Editing a nanobody against an Rrf2 family transcriptional regulator

The nanobody covered a surface of helices and loops on an Rrf2 family transcriptional regulator from Flavobacteriaceae. An alanine and a tyrosine, far apart in the target's sequence, formed a small, mostly nonpolar patch. Nearby lay a helix rich in lysine and arginine and a loop of polar and charged residues.

Target sequence: MFSKSCEYAIKVMAFIAFRQAKSKELIGLDPISEAIDSPKAFTAKILQQLTKAELLKSVRGRTGGFYLDQNREIVIADIVRAIDGSKILDGCLLGFGECQDENPCVLHHQIKKERSSLKNRLNSTDIYTIAKRVSRKKAYFKE

Starting binder sequence: EVQLVESGGGVVQPGGSLRLSCVASRIISDDSWMAWYRQTPGNQRDWLATIFSGGRTKYADSVKGRFTVSRDNAKNTVYLQMNSLRPEDTALYYCRDLETGYWGQGTLVTVSS

A model of the two together, with the target as the first chain:
Amino acid sequence: MFSKSCEYAIKVMAFIAFRQAKSKELIGLDPISEAIDSPKAFTAKILQQLTKAELLKSVRGRTGGFYLDQNREIVIADIVRAIDGSKILDGCLLGFGECQDENPCVLHHQIKKERSSLKNRLNSTDIYTIAKRVSRKKAYFKE
Amino acid sequence: EVQLVESGGGVVQPGGSLRLSCVASRIISDDSWMAWYRQTPGNQRDWLATIFSGGRTKYADSVKGRFTVSRDNAKNTVYLQMNSLRPEDTALYYCRDLETGYWGQGTLVTVSS
């Protein structure tokens, strides 16, 4: 359902939230790439997308890095929209496009209900909730 | 299911202080992550402060230096001490249990002369 980029974006955000809970130090690309077990180039693209979407902030320089802006609640749906776009949550599941009422597929109404339930869950799940739960299962992040 | 009950809201003059309380139905420990938010009509909830494991805290820039979040584990309570209040601090204030995602019902703070 979600792209690989989106899966890793959620991991990135959860890791940064987890580290912010323990320290004031900013976190650079290398620790993030290692923690989520993802190549640096791919991780860098994800960080750039998240920063462009204003879900992360960055500070340049030797002691710089990334951090979550806590001025607003960040939910999983925000990350999904930033990486995979609004259509994955609002569009037709079969093509991740738009279904038309005049030309509905057999699954149109059933998929609509299931997607509404998923959308509600993703809109209500704060990134810190994920980070906290992941932190209790140490195998999710590399040491 | 976790229930969170905020209290301590009220009417206060500019420059005044209030202490909000949030009592949780579950045991609160040094490993509990709890946060405060506020909301004005027609707007999204704004994050204010979080208290993390070991008592570490973070604050939104708009309240840093004026608000203090703290925790009393023996009372299962999280506090928000609000000082130097301004009219723009008028809002409905919520606590949130970040482990479970549950919200309190909110307590109203009105800052006016």

All structures and outcomes here were computed predictions for the binding interface, not measurements. Numbering runs sequentially along each chain and follows no antibody scheme.

In the starting binder, Trp33 and Phe52 lay against target Ala21 and Tyr128. Binder Asp31 and Glu99 faced the basic helix, while framework Trp47 rested on the target's polar loop at Gln70 and Arg72. Each variant was made by editing the running best, initially this binder.

1. In the variant with Asp31 to Thr and Arg96 to Leu, predicted recognition of the target was poorer than in the running best. Asp31, in CDR1, had formed salt bridges with target Lys132 and Arg136, and Arg96, in CDR3, with target Glu73 and Asp126. Neutral replacements could not supply those charge pairs. The variant had no reliable pose, and neither edit could be blamed alone.

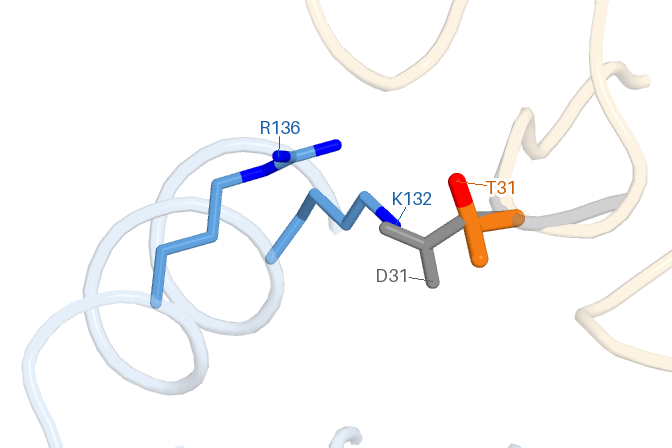
Asp31 to Thr near target Lys132 and Arg136, laid onto the earlier pose, with the old side chain gray, the new one orange and target residues blue. Only one of the repeated predictions is pictured each time, with dashes for its possible hydrogen bonds; some don't hold up in repeat predictions, and the text doesn't count them.

2. The edits were Arg56 to Lys and Leu98 to Pro, and the computed verdict was destabilizing for binding. Arg56, in CDR2, had hydrogen-bonded to the backbone of target Ala21. Leu98, in CDR3, had leaned on target Tyr128 and hydrogen-bonded through its own backbone to target Thr129. Proline constrains the backbone and lacks an amide hydrogen, which may have disturbed that arrangement, but the new contacts were uncertain and the shorter lysine may also have mattered.

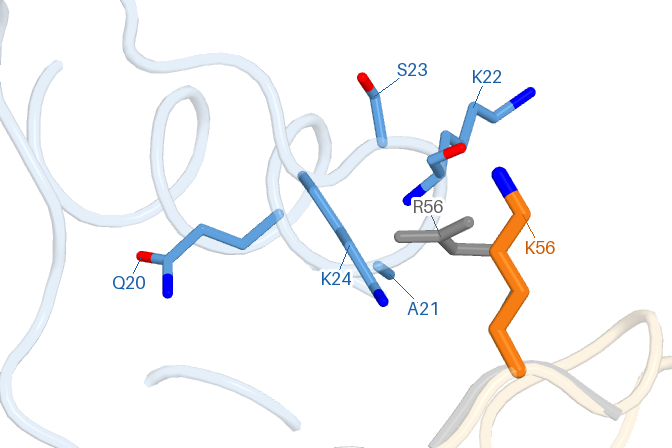
Arg56 to Lys near target Gln20 through Lys24, laid onto the earlier pose.

3. Introduced into this binder, Leu98 to Lys and Gly101 to Leu were a predicted setback for binding. These CDR3 edits swapped a nonpolar neighbor of target Tyr128 for a charged one and added bulk where glycine had grazed target Thr129. Repulsion from the basic helix or crowding was plausible, although the variant could not be placed with confidence.

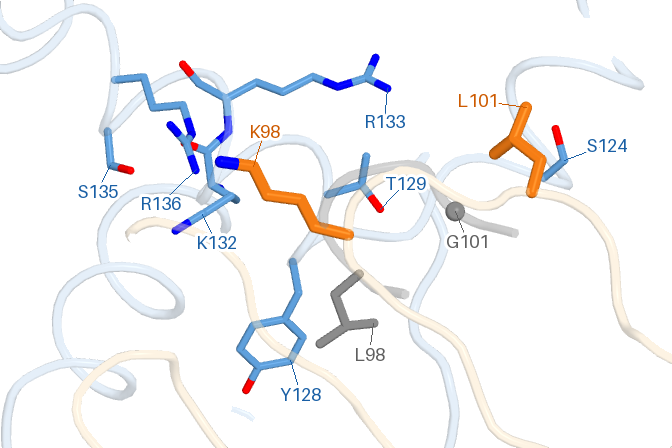
Leu98 to Lys and Gly101 to Leu near target Tyr128, Thr129 and Lys132, laid onto the earlier pose.

4. When Asp31 to Glu was put into the binder, predicted affinity for the target fell. Besides its salt bridges, Asp31 had hydrogen-bonded through its backbone to target Lys132. Glutamate kept the charge but added a methylene, and no dependable pose emerged. Charge alone therefore seemed insufficient here.

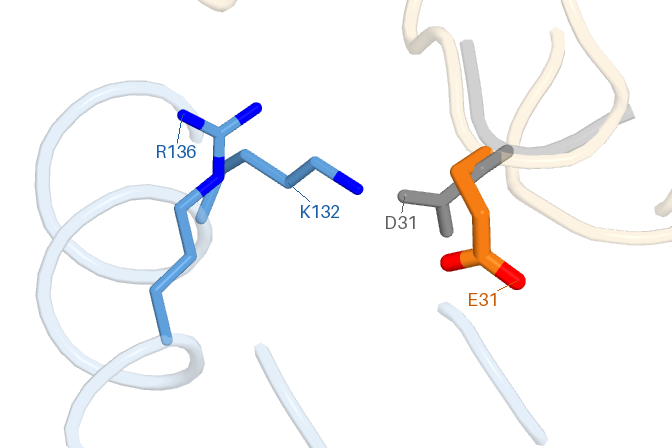
Asp31 to Glu beside target Lys132 and Arg136.

5. Arg56 to Tyr on the binder left modelled binding about flat against the running best. Arginine had touched target Lys22 and Ser23 and bonded to the Ala21 backbone. Tyrosine lay along target Ala21 through Lys24 and hydrogen-bonded to the Lys24 backbone instead. The exchange looked roughly even, and Arg56 was retained.

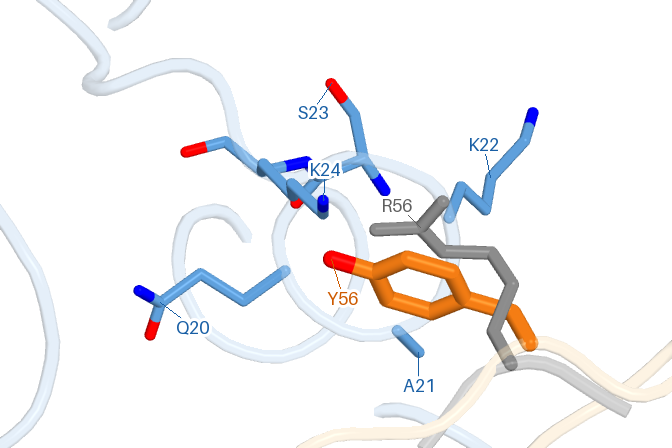
Arg56 to Tyr beside target Gln20 through Lys24.

6. In the Asp31 to Gln variant, predicted recognition was poorer than in the running best. Glutamine can hydrogen-bond but could not replace the salt bridges to target Lys132 and Arg136, and its contacts remained unresolved. Together with the glutamate result, this suggested a preference for a side chain both short and acidic.

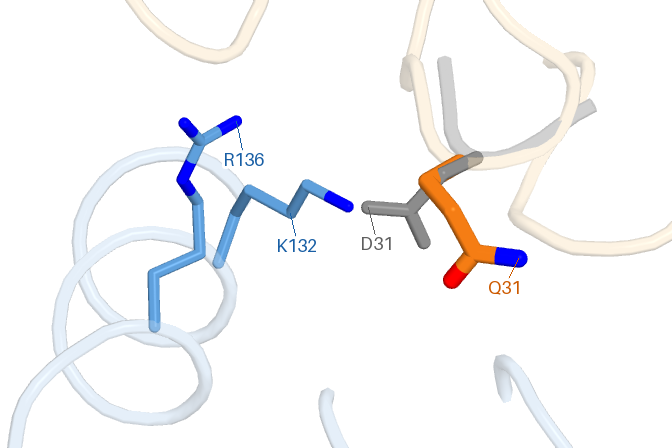
Asp31 to Gln beside target Lys132 and Arg136.

7. For Phe52 to Leu with Glu99 to Asn, the computed verdict was destabilizing for binding. Phe52, in CDR2, had covered target Ala21 and Tyr128, and Glu99, in CDR3, had formed a salt bridge with target Arg136. The loss of the ring, the charge or both could have been responsible, and no trustworthy pose was available to distinguish them.

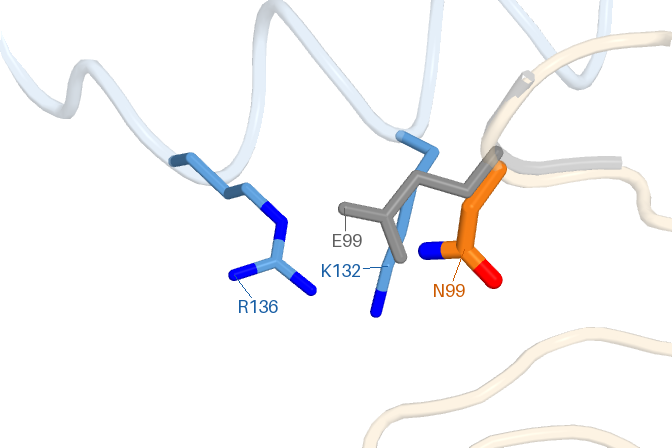
Glu99 to Asn near target Lys132 and Arg136, laid onto the earlier pose.

8. Introduced alone, Phe52 to Ile was a predicted setback for binding. Isoleucine remained nonpolar but offered a smaller, branched shape where a flat ring had met target Ala21 and Tyr128. Its placement was uncertain, but the result suggested that the ring's size and shape mattered.

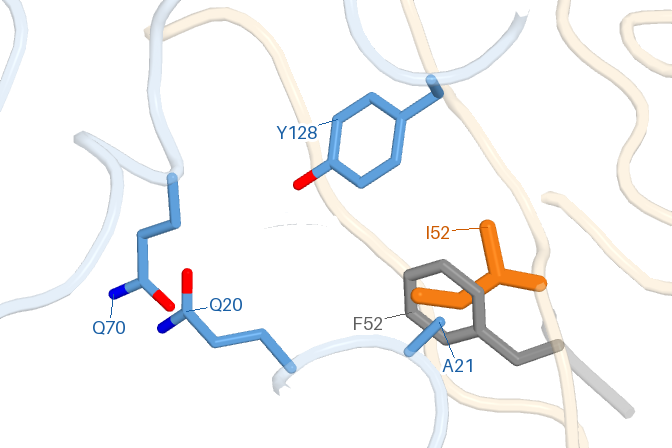
Phe52 to Ile beside target Ala21, Gln70 and Tyr128.

9. When Lys58 to Arg and Tyr59 to Asp were put into CDR2, predicted affinity rose. Lys58 had rested against target Gln70. Arginine instead hydrogen-bonded to the backbone of target Asp69 and Arg72 and lay against Tyr128, roles suited to its flat, donor-rich tip. Asp59 brushed target Gln70 and Asn71, whereas tyrosine had made no lasting contact. Elsewhere, binder Arg96 lost its salt bridge to target Asp126. The edits were not tested separately, and both were carried forward.

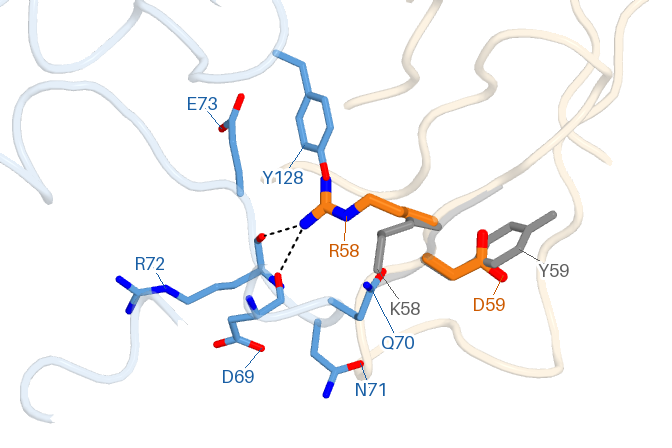
Lys58 to Arg and Tyr59 to Asp near target Asp69 through Glu73 and Tyr128, with the old binder laid onto the new pose.

10. Gly54 to Asn on the binder sent modelled binding far below the running best. This CDR2 glycine had made no persistent target contact and the variant lacked a reliable pose, so contacts did not explain the loss. The loop may have needed glycine's backbone freedom or small size.

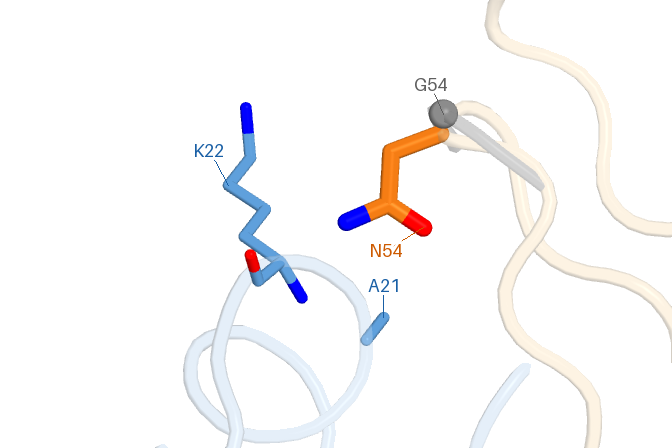
Gly54 to Asn near target Ala21 and Lys22, laid onto the earlier pose.

11. In the Arg96 to Ser variant, predicted recognition improved over the running best. By then Arg96 only grazed target Ser124, and serine made no regular contact. Binder framework Arg45, however, gained a salt bridge with target Glu73 and a hydrogen bond to the Ser124 backbone. Removing a long cation that had lost its original partners may have let Arg45 approach. Ser96 was kept.

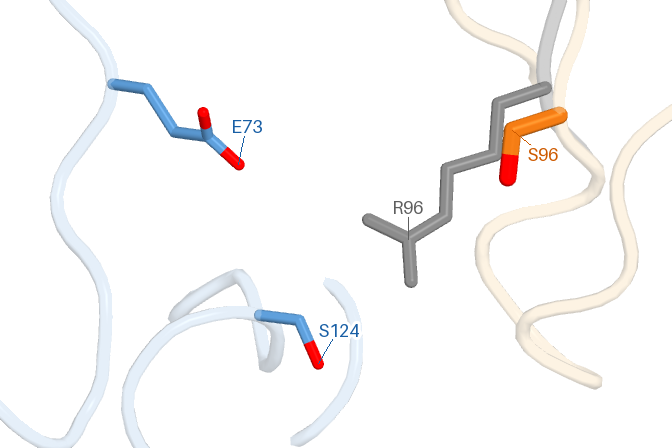
Arg96 to Ser near target Glu73 and Ser124.

12. The edits were Arg56 to Gly and Arg58 to Glu, and the computed verdict was strongly destabilizing for binding. In the running best, Arg56 had hydrogen-bonded to the target backbone at Gln20 and Ala21, and Arg58 at Arg72. Glycine has no side chain, and glutamate's carboxylate cannot donate to backbone carbonyls. Both attachments were probably lost, though the variant could not be positioned reliably.

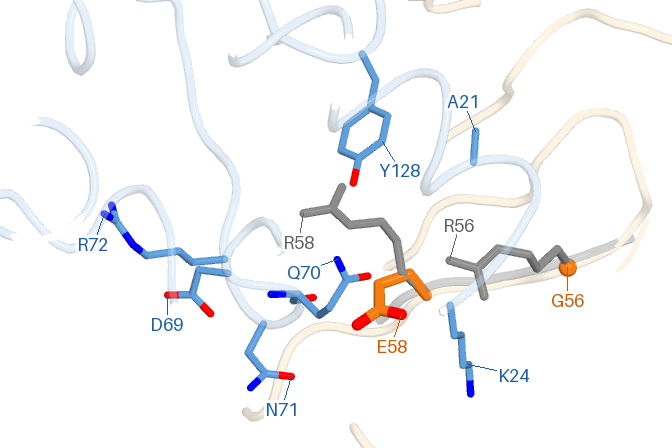
Arg56 to Gly and Arg58 to Glu near target Ala21, Arg72 and Tyr128, laid onto the earlier pose.

13. Introduced together, Trp33 to Asp and Phe52 to Val were a large predicted setback for binding. Trp33, in CDR1, had spanned target Ala21, Tyr128, Ala131 and Lys132, sharing the nonpolar patch with binder Phe52. No convincing pose remained. A small acid and a short branched side chain probably left that patch poorly covered, but their individual effects were unknown.

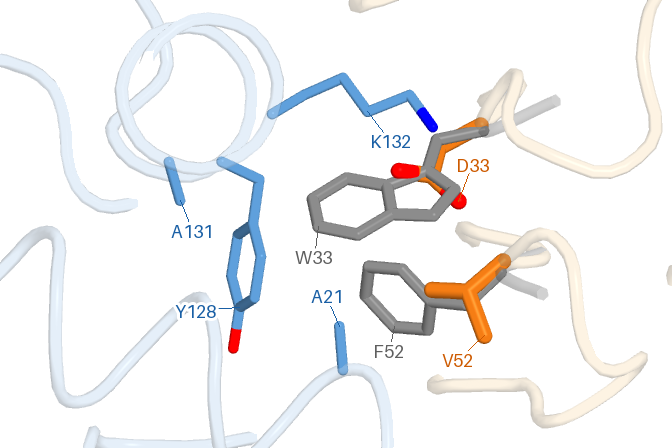
Trp33 to Asp and Phe52 to Val near target Ala21, Tyr128, Ala131 and Lys132, laid onto the earlier pose.

14. When Ile28 to Asp was put into CDR1, predicted affinity rose. Neither residue consistently touched the target. Elsewhere, target Asn71 gained a hydrogen bond with the backbone of binder Asp59 and lost one with binder Lys64. These contacts did not clearly explain the gain, though long-range attraction to the basic helix was possible. Asp28 was carried forward.

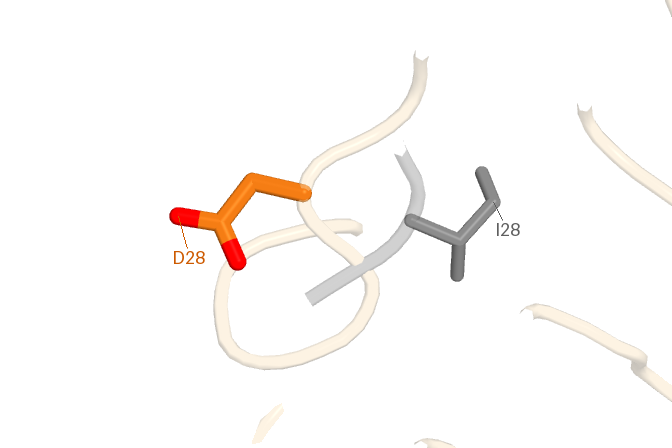
Ile28 to Asp, with no target residue close enough to draw.

15. Ser29 to Phe and Asp59 to Glu on the binder moved modelled binding up against the running best. Position 29, in CDR1, had no sustained target contact before or after, and Glu59 preserved the hydrogen bond from its backbone to target Asn71. The contacts left the improvement unexplained. Both edits were kept.

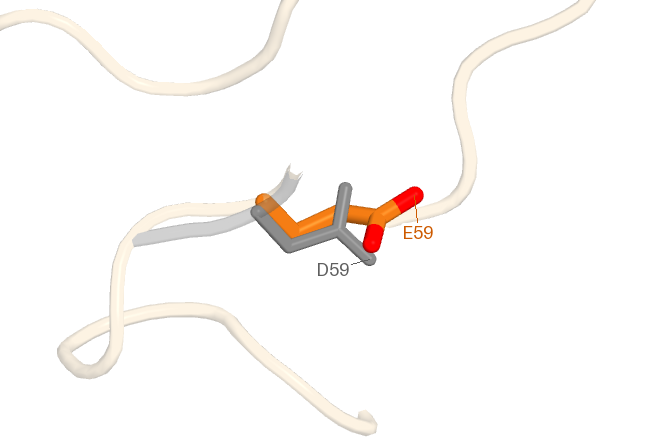
Asp59 to Glu, with no target residue near enough to show.

16. In the Glu59 to Tyr variant, predicted recognition was about equal to that of the running best. Tyrosine only skimmed target Gln70 and Asn71, and the backbone hydrogen bond to Asn71 disappeared. Binder Tyr37 gained a hydrogen bond to target Glu73, perhaps compensating. Glu59 stayed.

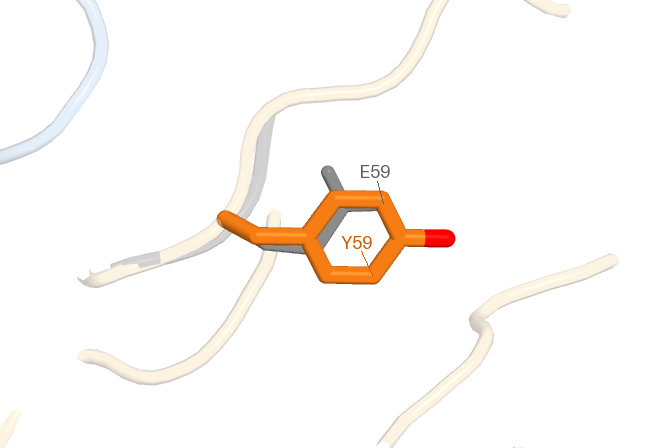
Glu59 to Tyr, with no target residue close enough to draw.

Variant 15 was the overall best, with a confidently modelled interface and far better predicted binding than the start. Its net edits were Ile28 to Asp, Ser29 to Phe, Lys58 to Arg, Tyr59 to Glu and Arg96 to Ser.

Final binder sequence: EVQLVESGGGVVQPGGSLRLSCVASRIDFDDSWMAWYRQTPGNQRDWLATIFSGGRTREADSVKGRFTVSRDNAKNTVYLQMNSLRPEDTALYYCSDLETGYWGQGTLVTVSS

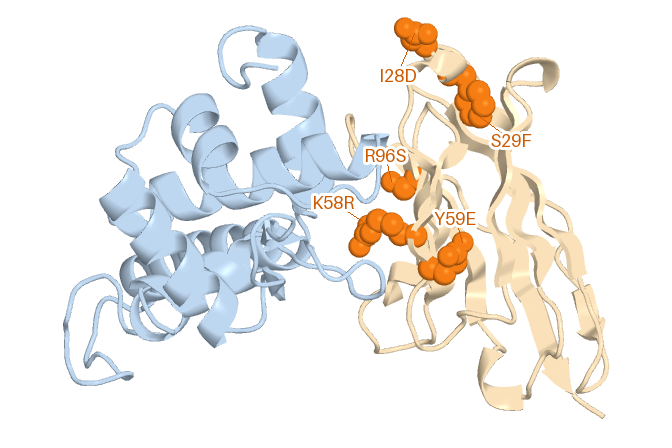
The final complex, with the target pale blue, the binder pale orange and side chains that differ from the start as orange spheres.

Against this target, the predictions favored large aromatic side chains at binder positions 33 and 52, covering target Ala21 and Tyr128. For target Lys132 and Arg136, they favored acidic partners: a short aspartate at binder position 31, alongside the retained Glu99. Binder Leu98 supplied a backbone hydrogen bond to target Thr129. Long hydrogen-bond donors suited the exposed target backbone, with arginine or tyrosine at binder position 56 and arginine at 58, while position 59 tolerated glutamate or tyrosine. Away from direct contact, the predictions favored binder Gly54, Asp28 and, once Arg96 had lost its salt bridges, Ser96.

They disfavored lengthening or neutralizing binder Asp31, replacing the Phe52 ring with an aliphatic side chain, and putting asparagine at 54. They also cautioned against removing Trp33, Arg58, Leu98 or Glu99 from the binder, although those residues were only ever changed alongside another edit.